Mutating a nanobody against a DUF3887 domain-containing protein

Target, the DUF3887 domain-containing protein from a Tissierellia bacterium: MRVILLLVLVIFTSCATQNPQNMCMEVVENYYDSLITQDLETQMDILEPFGLDKDSYRDVFLSHVLGGELHEIKIEHEDELLIMVKLDFTLNLDEEFTDNVSFHSGENRIQRYFSFFKGEDYRLKEILNKAIY

Starting nanobody and first baseline, numbered sequentially: QVQLQESGGGLVQAGGSLRLSCAASGTISNIYSMGWYRQAPGKERELVASITSGGTTKYADSVKGRFTISRDNAKNTVYLQMNSLKPEDTAVYYCAVFKPNYRIGGLLTAYWGQGTQVTVSS

Modelled complex:
């Protein structure tokens, strides 16, 4: 992973107190890192609220990931209900991946908006294609 | 929101054949793939065969050459023809349908059938 991401992870894990924005940013950074390295366990931990089946998620999606490029992670929005983190990245999928409305084989430029619910201990609530708040 | 109706399981002697079917209904737009998983007692669920909406198939090594998956897109139905059955094929067979989940950025999520028992006697 890039030096910038590693530095951010070290800072967050060594801090005695974390503010919520930094925690949410770290989750999104870990989502990206685990995606491009095919780290199934970390992917399942982050995506746990959505109840994905581990073996089928690996088979239909994660195993097809060749790598990617990170373009931007930032706080897109915060209000009394949620924190929203934008992830902008390139994802490369192998030739055996079947195209769908969300992803295709080859190079994908992807923007996603991660919403974390303040009232539920900053639980990841949704990952959307558009900033909706 | 996807209902799956499985049929075709049962008891068969080694060397015999069975044909499983699974029909999907409900919210069935944008199905990515359909397939069959199986789980024997004390083992993890494993992929048996899958077929994407574009017709690409995938098989577990243990069933290649013996099992054939096919799909009727108009009926949203997937079939598993199981030939040359062995006692090791004994398991509960589950139909699975995979669809994009737009609440999580289009990642594929599975809908599962109730399972149908296949028992192959020696």
């Amino acid at each position: 992973m890039r030096v910038i991401l590693l530095l951010v992870l070290v800072i967050f894990t060594s801090c005695a107190t974390q503010n919520p924005q930094n925690m949410c940013m770290e989750v999104v950074e870990n989502y990206y890192d685990s995606l491009i390295t095919q780290d199934l366990e970390t992917q399942m931990d982050i995506l746990e609220p959505f109840g994905l089946d581990k073996d089928s998620y690996r088979d239909v999606f994660l195993s097809h990931v060749l790598g990617g490029e990170l373009h931007e992670i930032k706080i897109e929005h915060e209000d009394e209900l949620l924190i929203m983190v934008k992830l902008d990245f390139t994802l490369n999928l192998d030739e055996e991946f079947t195209d769908n409305v969300s992803f295709h084989s080859g190079e994908n430029r992807i923007q996603r908006y991660f919403s974390f619910f303040k009232g539920e201990d900053y639980r990841l609530k949704e990952i959307l294609n558009k900033a909706i708040y | 929101q996807v209902q799956l109706q499985e049929s075709g399981g049962g008891l068969v002697q080694a060397g015999g054949s069975l044909r499983l079917s699974c029909a999907a209904s409900g919210t069935i737009s944008n199905i990515y793939s359909m397939g069959w998983y199986r789980q024997a007692p004390g083992k993890e669920r494993e992929l048996v065969a899958s077929i994407t909406s574009g017709g690409t198939t995938k098989y577990a090594d243990s069933v290649k050459g013996r099992f054939t998956i096919s799909r009727d897109n108009a009926k949203n139905t997937v079939y598993l023809q199981m030939n040359s059955l062995k006692p090791e094929d004994t398991a509960v067979y589950y139909c699975a349908v995979f669809k994009p989940n737009y609440r999580i950025g289009g990642l594929l999520t599975a809908y599962w059938g109730q399972g149908t028992q296949v028992t192959v006697s020696s």

All structures and binding effects here are predicted by computation, and none is measured in a laboratory.

1. Would swapping the baseline for G106R/L107F improve binding? Prediction: No, a large setback. In the binder's CDR3, Gly106 originally grazes target Ser102 and Phe103, while Leu107 nestles against target Leu47, Tyr57, Phe61 and Phe103. The mutant has no reliable binding position. Added bulk may crowd this hydrophobic patch, though either mutation could be responsible.

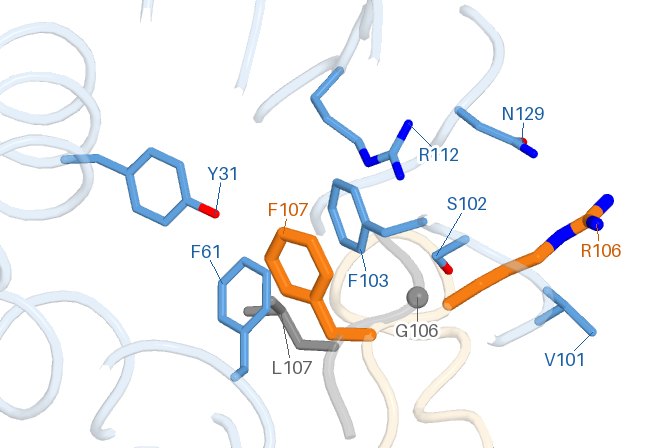
G106R/L107F near target Phe61, Ser102 and Phe103, with old side chains gray, new ones orange and target residues blue. Only one of the repeated predictions is pictured each time, with dashes for its possible hydrogen bonds; the text counts only contacts that most of the models share.

2. Does Y32F/Y102F/T109S gain or lose affinity? Prediction: It gains a great deal and becomes the baseline. In CDR1, binder residue 32 loses its hydrogen bond to the target's Thr98 backbone and trades contact with Phe97 for Asp99, still touching Thr98 and Asn100. In CDR3, Phe102 keeps target Val101, while Ser109 loosens from target Leu52. Binder Lys58 gains hydrogen bonds to target Thr98 and the Glu96 backbone. This mutant alone cannot apportion the credit.

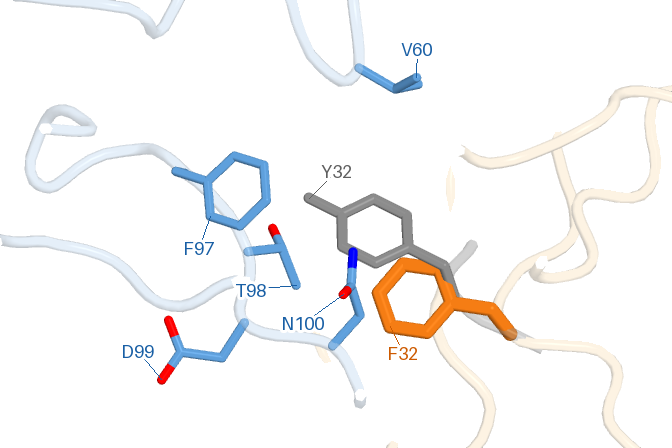
Y32F beside target Phe97, Thr98, Asp99 and Asn100.

3. True or false: would F98Y/P100W impair recognition? Prediction: True, severely. In the baseline's CDR3, Phe98 rests on target Ser56 and Val60, and Pro100 on target Val101. The mutant cannot be placed with confidence. Losing proline's rigidity might reshape the loop, but the tyrosine's effect cannot be separated.

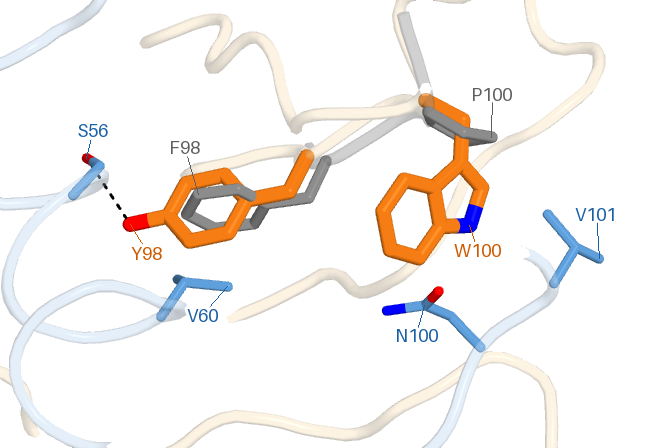
F98Y/P100W with target Ser56, Val60 and Val101.

4. Up, down or flat: binding after F32D? Prediction: Flat, so the baseline stays. Binder Phe32 lies against target Thr98, Asp99 and Asn100, whereas aspartate only brushes Asn100 and Val101. Binder Phe102 loses target Val101, but the Gly106 backbone gains a hydrogen bond to target Ser102. These changes may offset each other, and a ring at 32 seems dispensable.

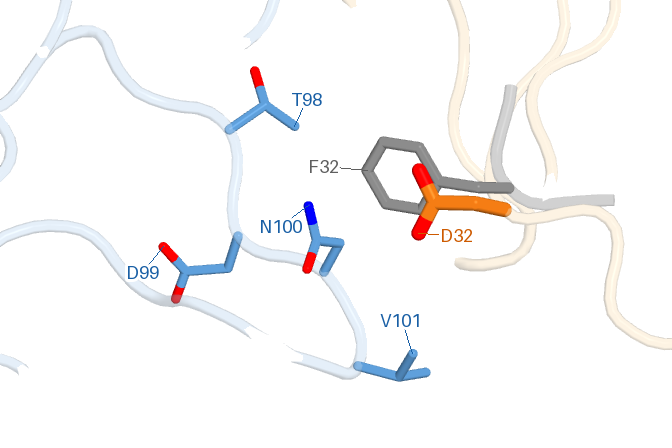
F32D beside target Thr98 through Val101.

5. Would F32Y/F102Y improve on the baseline? Prediction: No, a large setback. Binder Tyr32 keeps the phenylalanine's contacts and adds hydrogen bonds to the target backbone at Thr98 and Asp99. Binder Tyr102 exchanges packing on target Val101 for glancing contact with Val101, Ile127 and Leu128. The contacts hardly explain so large a loss, but extra hydrogen bonds need not repay the cost of stripping water from polar groups.

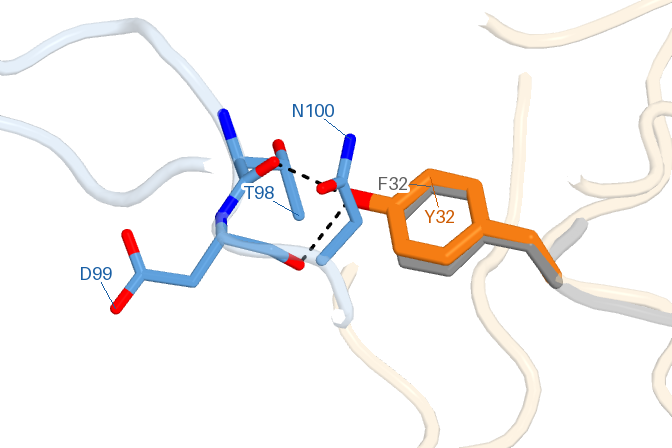
F32Y with target Thr98, Asp99 and Asn100.

6. Is affinity gained or lost with L108F? Prediction: Much is lost. Residue 108 of the binder's CDR3 touches target Val60 as either leucine or phenylalanine. Elsewhere, binder Phe32 loses target Thr98, and binder Lys58 loses both hydrogen bonds. The larger ring may nudge the nanobody away from that target loop.

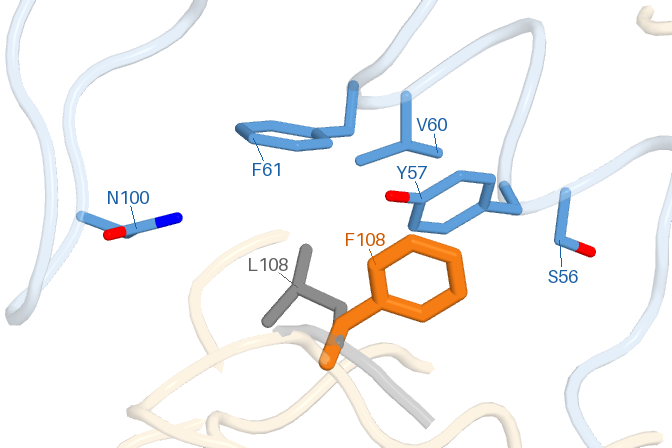
L108F near target Tyr57, Val60 and Phe61.

7. Is it true that R103A/G105Y would impair recognition? Prediction: True, severely. In the baseline's CDR3, Arg103 and Gly105 both pair their backbones with target Ile127. Arg103 also hydrogen-bonds to the target's Lys125 backbone, despite the nearby like charge, and the Gly105 backbone bonds to target Arg112. No dependable complex emerges for the mutant, perhaps because this pairing along a target strand is disturbed.

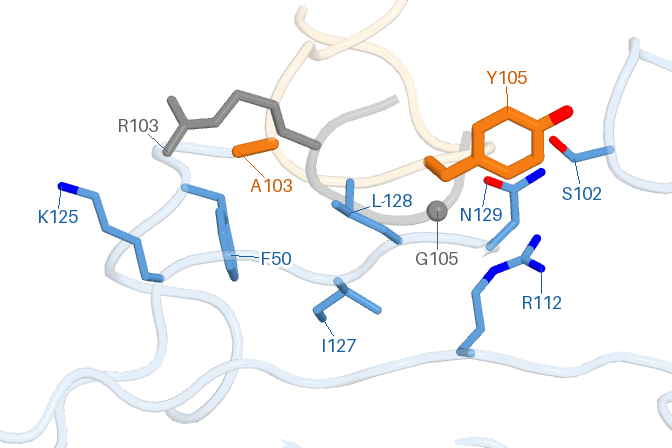
R103A/G105Y with target Arg112, Lys125 and Ile127.

8. Does binding go up, down or stay flat after I104L? Prediction: Down, sharply. Binder Ile104 sits against target Phe50 and Leu52, and with leucine the model finds no convincing fit. The two are equally large, so shape probably matters: isoleucine branches nearer the backbone and favors an extended strand.

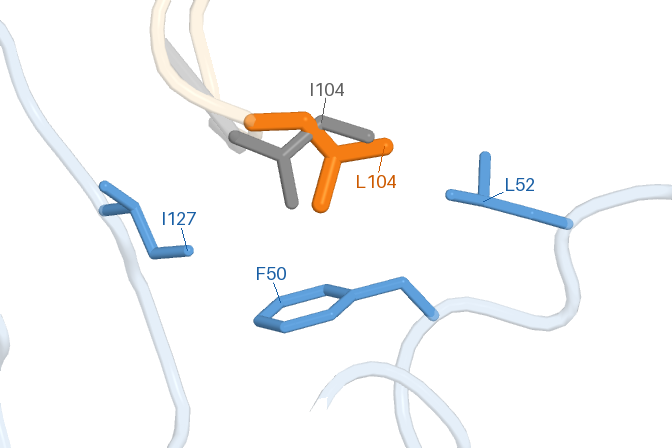
I104L beside target Phe50, Leu52 and Ile127.

9. Would G105L make a better binder than the baseline? Prediction: No, a much poorer one. Binder Leu105 keeps the backbone pairing with target Ile127 and touches Arg112 and Asn129, but loses glycine's hydrogen bond to Arg112. Despite some new contacts nearby, binder Phe102, Ile104 and Leu107 lose target Val101, Leu52 and Phe103, respectively. Accommodating a side chain here seems to displace the loop.

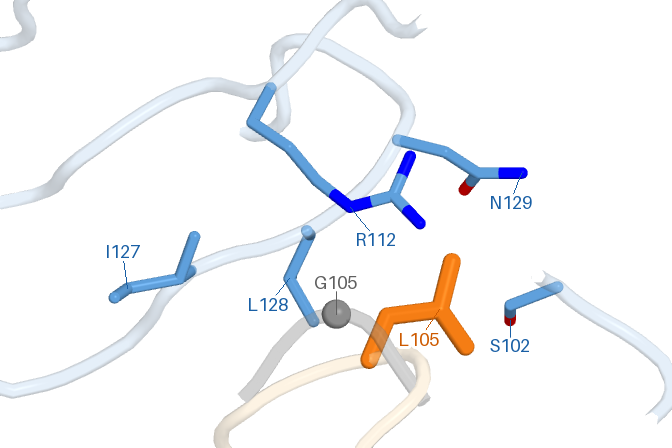
G105L among target Arg112, Ile127 and Asn129.

10. Does F98N gain or lose affinity? Prediction: It loses affinity. Binder Asn98 hydrogen-bonds to target Ser56 but gives up phenylalanine's packing on Ser56 and Val60. In the binder's framework, Tyr37 gains a hydrogen bond to target Asp59 and Arg45 a salt bridge to target Asp55. These polar gains apparently cannot replace the ring's coverage of the helix.

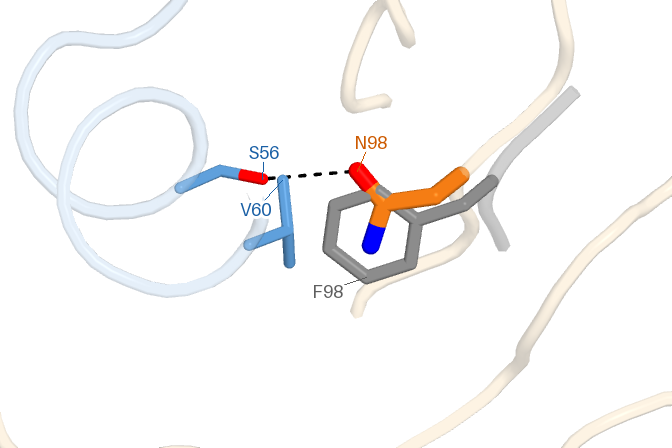
F98N with target Ser56 and Val60.

11. True or false: would P100A/I104P/L108F impair recognition? Prediction: True, severely. The original binder residues touch target Val101, the Phe50 and Leu52 pair, and Val60, respectively, and the mutant has no trustworthy placement. L108F is already unfavorable alone, and proline at 104 could further distort the backbone that runs alongside target Ile127.

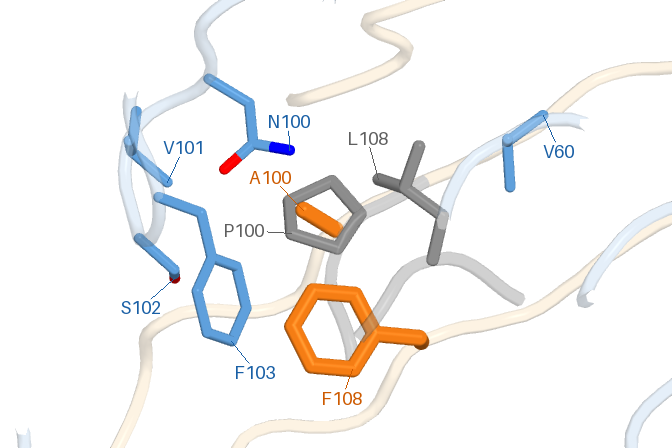
P100A and L108F, laid onto the earlier design's pose, near target Val60 and Val101.

12. Up, down or flat: binding after F32N/F102Y/L107M? Prediction: Down. Binder Asn32 only skims target Asp99 and Asn100, and Tyr102 leaves target Val101 to graze Ile127 and Leu128. Binder Met107 retains target Tyr57 and Phe61 but loses Phe103. The backbones of binder residues 105 to 107 gain hydrogen bonds to target Ser102. Thinner packing may outweigh these, though no single mutation can be blamed.

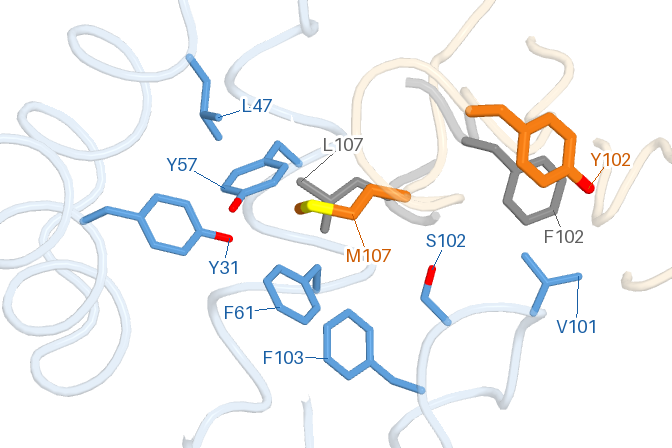
F102Y and L107M near target Tyr57, Phe61, Val101 and Phe103.

13. Would swapping in K58R improve binding? Prediction: No, a large setback. Lys58, in the binder's CDR2, hydrogen-bonds to target Thr98 and the Glu96 backbone, while arginine makes only faint contact with Thr98. The charge is unchanged, so lysine's reach and compact tip probably suit this site better.

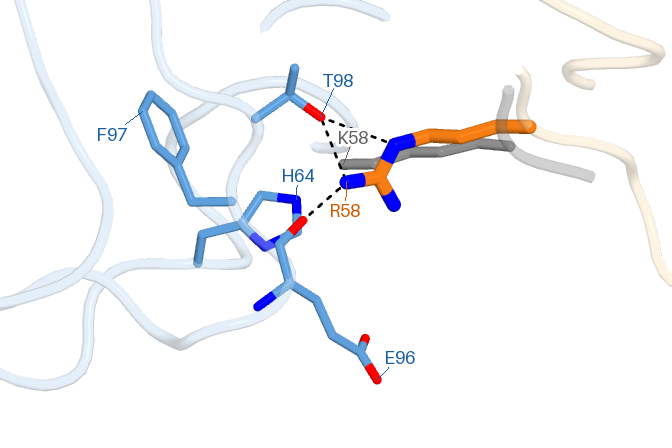
K58R beside target Glu96 and Thr98.

14. Is affinity gained or lost with F102L/G106S? Prediction: Much is lost. Binder Phe102 originally leans on target Val101, with Gly106 just reaching target Ser102 and Phe103. The mutant's binding position is unresolved. The turn may need glycine's flexibility, as the first mutant also suggests, but neither changes 106 alone.

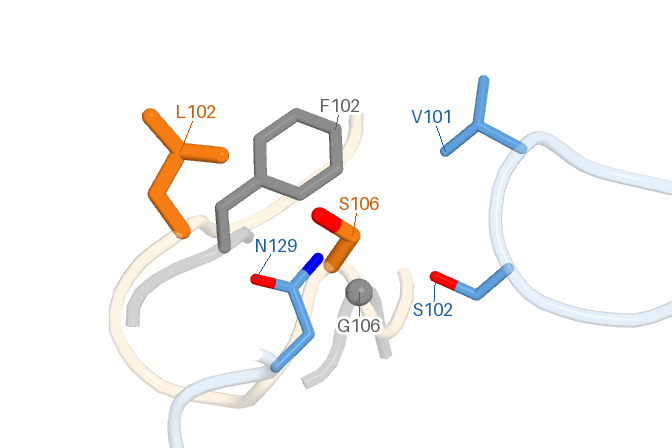
F102L/G106S near target Val101 and Ser102.

15. Is it true that F98L/R103Q/G105W would impair recognition? Prediction: True. Binder Leu98 holds target Ser56 and Val60 more loosely than phenylalanine does. Gln103 and Trp105 preserve the hydrogen bonds of the residues they replace. Gln103 also escapes the like charge of target Lys125 and touches Phe50, while Trp105 bonds to target Ser102 and covers Leu128 and Asn129. However, binder Phe32, Phe102 and Leu107 lose target Asp99, Val101 and Phe103, respectively. Bulk at 105 can thus be accommodated, but perhaps at its neighbors' expense.

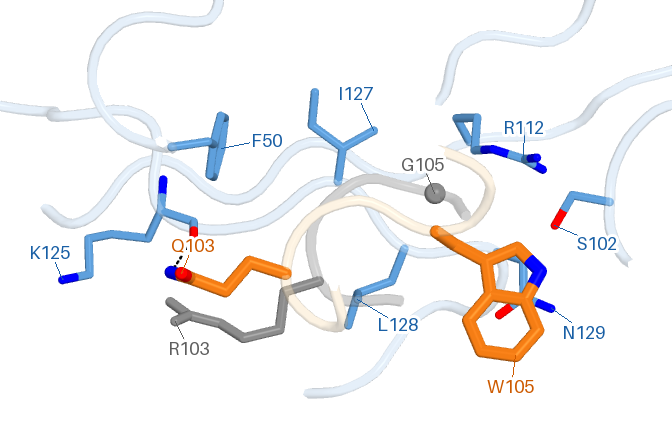
R103Q and G105W with target Phe50, Lys125, Ile127 and Asn129.

16. Up, down or flat: binding after F102Y/S109T? Prediction: Up, making this the baseline. Binder Tyr102 trades packing on target Val101 for light contact with Val101, Ser102, Ile127 and Leu128, and residue 109 still only grazes target Leu52. Binder Tyr37 gains a hydrogen bond to target Asp59, and binder Leu47 packs against that aspartate, which may explain the improvement. Both mutations restore starting residues, leaving Y32F as the only difference from the start and the apparent source of the gain so far.

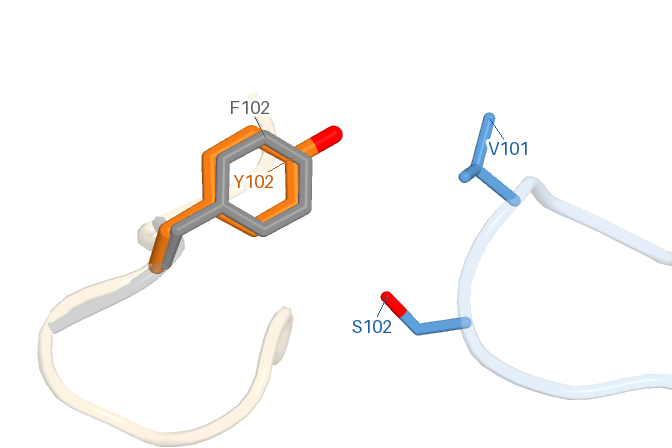
F102Y beside target Val101 and Ser102.

17. Would F98W improve on this baseline? Prediction: Yes, an improvement, and it is carried forward. Binder Trp98 keeps phenylalanine's packing on target Val60 and adds a hydrogen bond to Ser56, seemingly combining the merits of phenylalanine and asparagine. Binder Arg45 gains a salt bridge to target Asp55, while binder Glu44 loses both its repulsive contact with Asp55 and a salt bridge to target Arg58. Binder Arg103 gains target Phe50 and Gly105 bonds to target Ser102, though Leu107 loses target Tyr57.

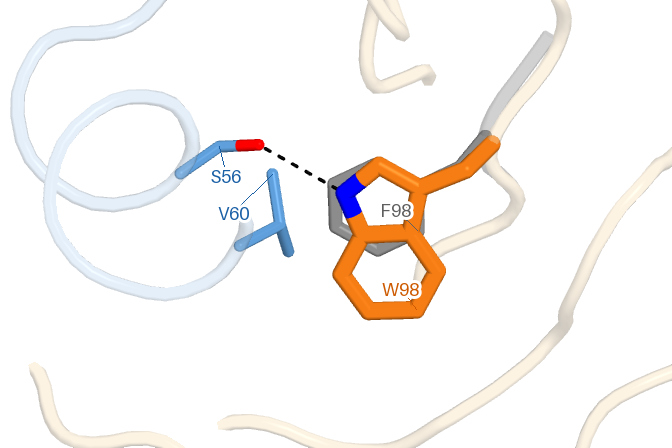
F98W with target Ser56 and Val60.

The best design overall is Y32F/F98W, predicted to bind far better than the start in a confidently modelled complex: QVQLQESGGGLVQAGGSLRLSCAASGTISNIFSMGWYRQAPGKERELVASITSGGTTKYADSVKGRFTISRDNAKNTVYLQMNSLKPEDTAVYYCAVWKPNYRIGGLLTAYWGQGTQVTVSS

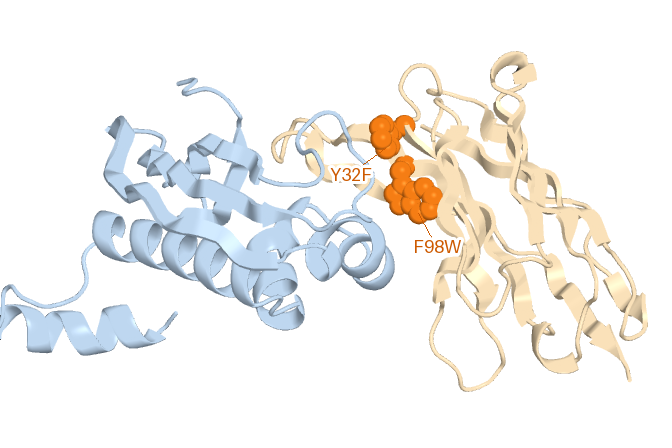
The final complex, with the target pale blue, the binder pale orange and side chains that differ from the start as orange spheres.

Against this target, the predictions favor a CDR3 that pairs its backbone with target Ile127 through binder Arg103 and Gly105. Around that pairing, they favor closely fitted hydrophobic side chains on the binder: Ile104 against target Phe50, Leu52 and Ile127, Leu107 against target Phe61 and Phe103, and leucine over phenylalanine at 108. Binder position 98 does best with tryptophan, which covers target Val60 and hydrogen-bonds to Ser56.

At the target loop from Glu96 to Asn100, the predictions favor binder Lys58 for its hydrogen bonds and phenylalanine over tyrosine at binder position 32, where aspartate is also tolerated. In the final model, the binder's framework meets the target's acidic patch, with Arg45 bridging Asp53 and Asp55, Tyr37 bonding to Asp59 and Trp112 resting on Asp53, although these framework positions are untested.

The predictions argue against adding a bulky side chain at binder Gly105, trading the ring at 98 for a small polar group, and assuming that conservative swaps such as I104L or K58R are harmless. Binder Pro100 and Gly106 also look worth keeping, though the evidence comes only from combined mutations.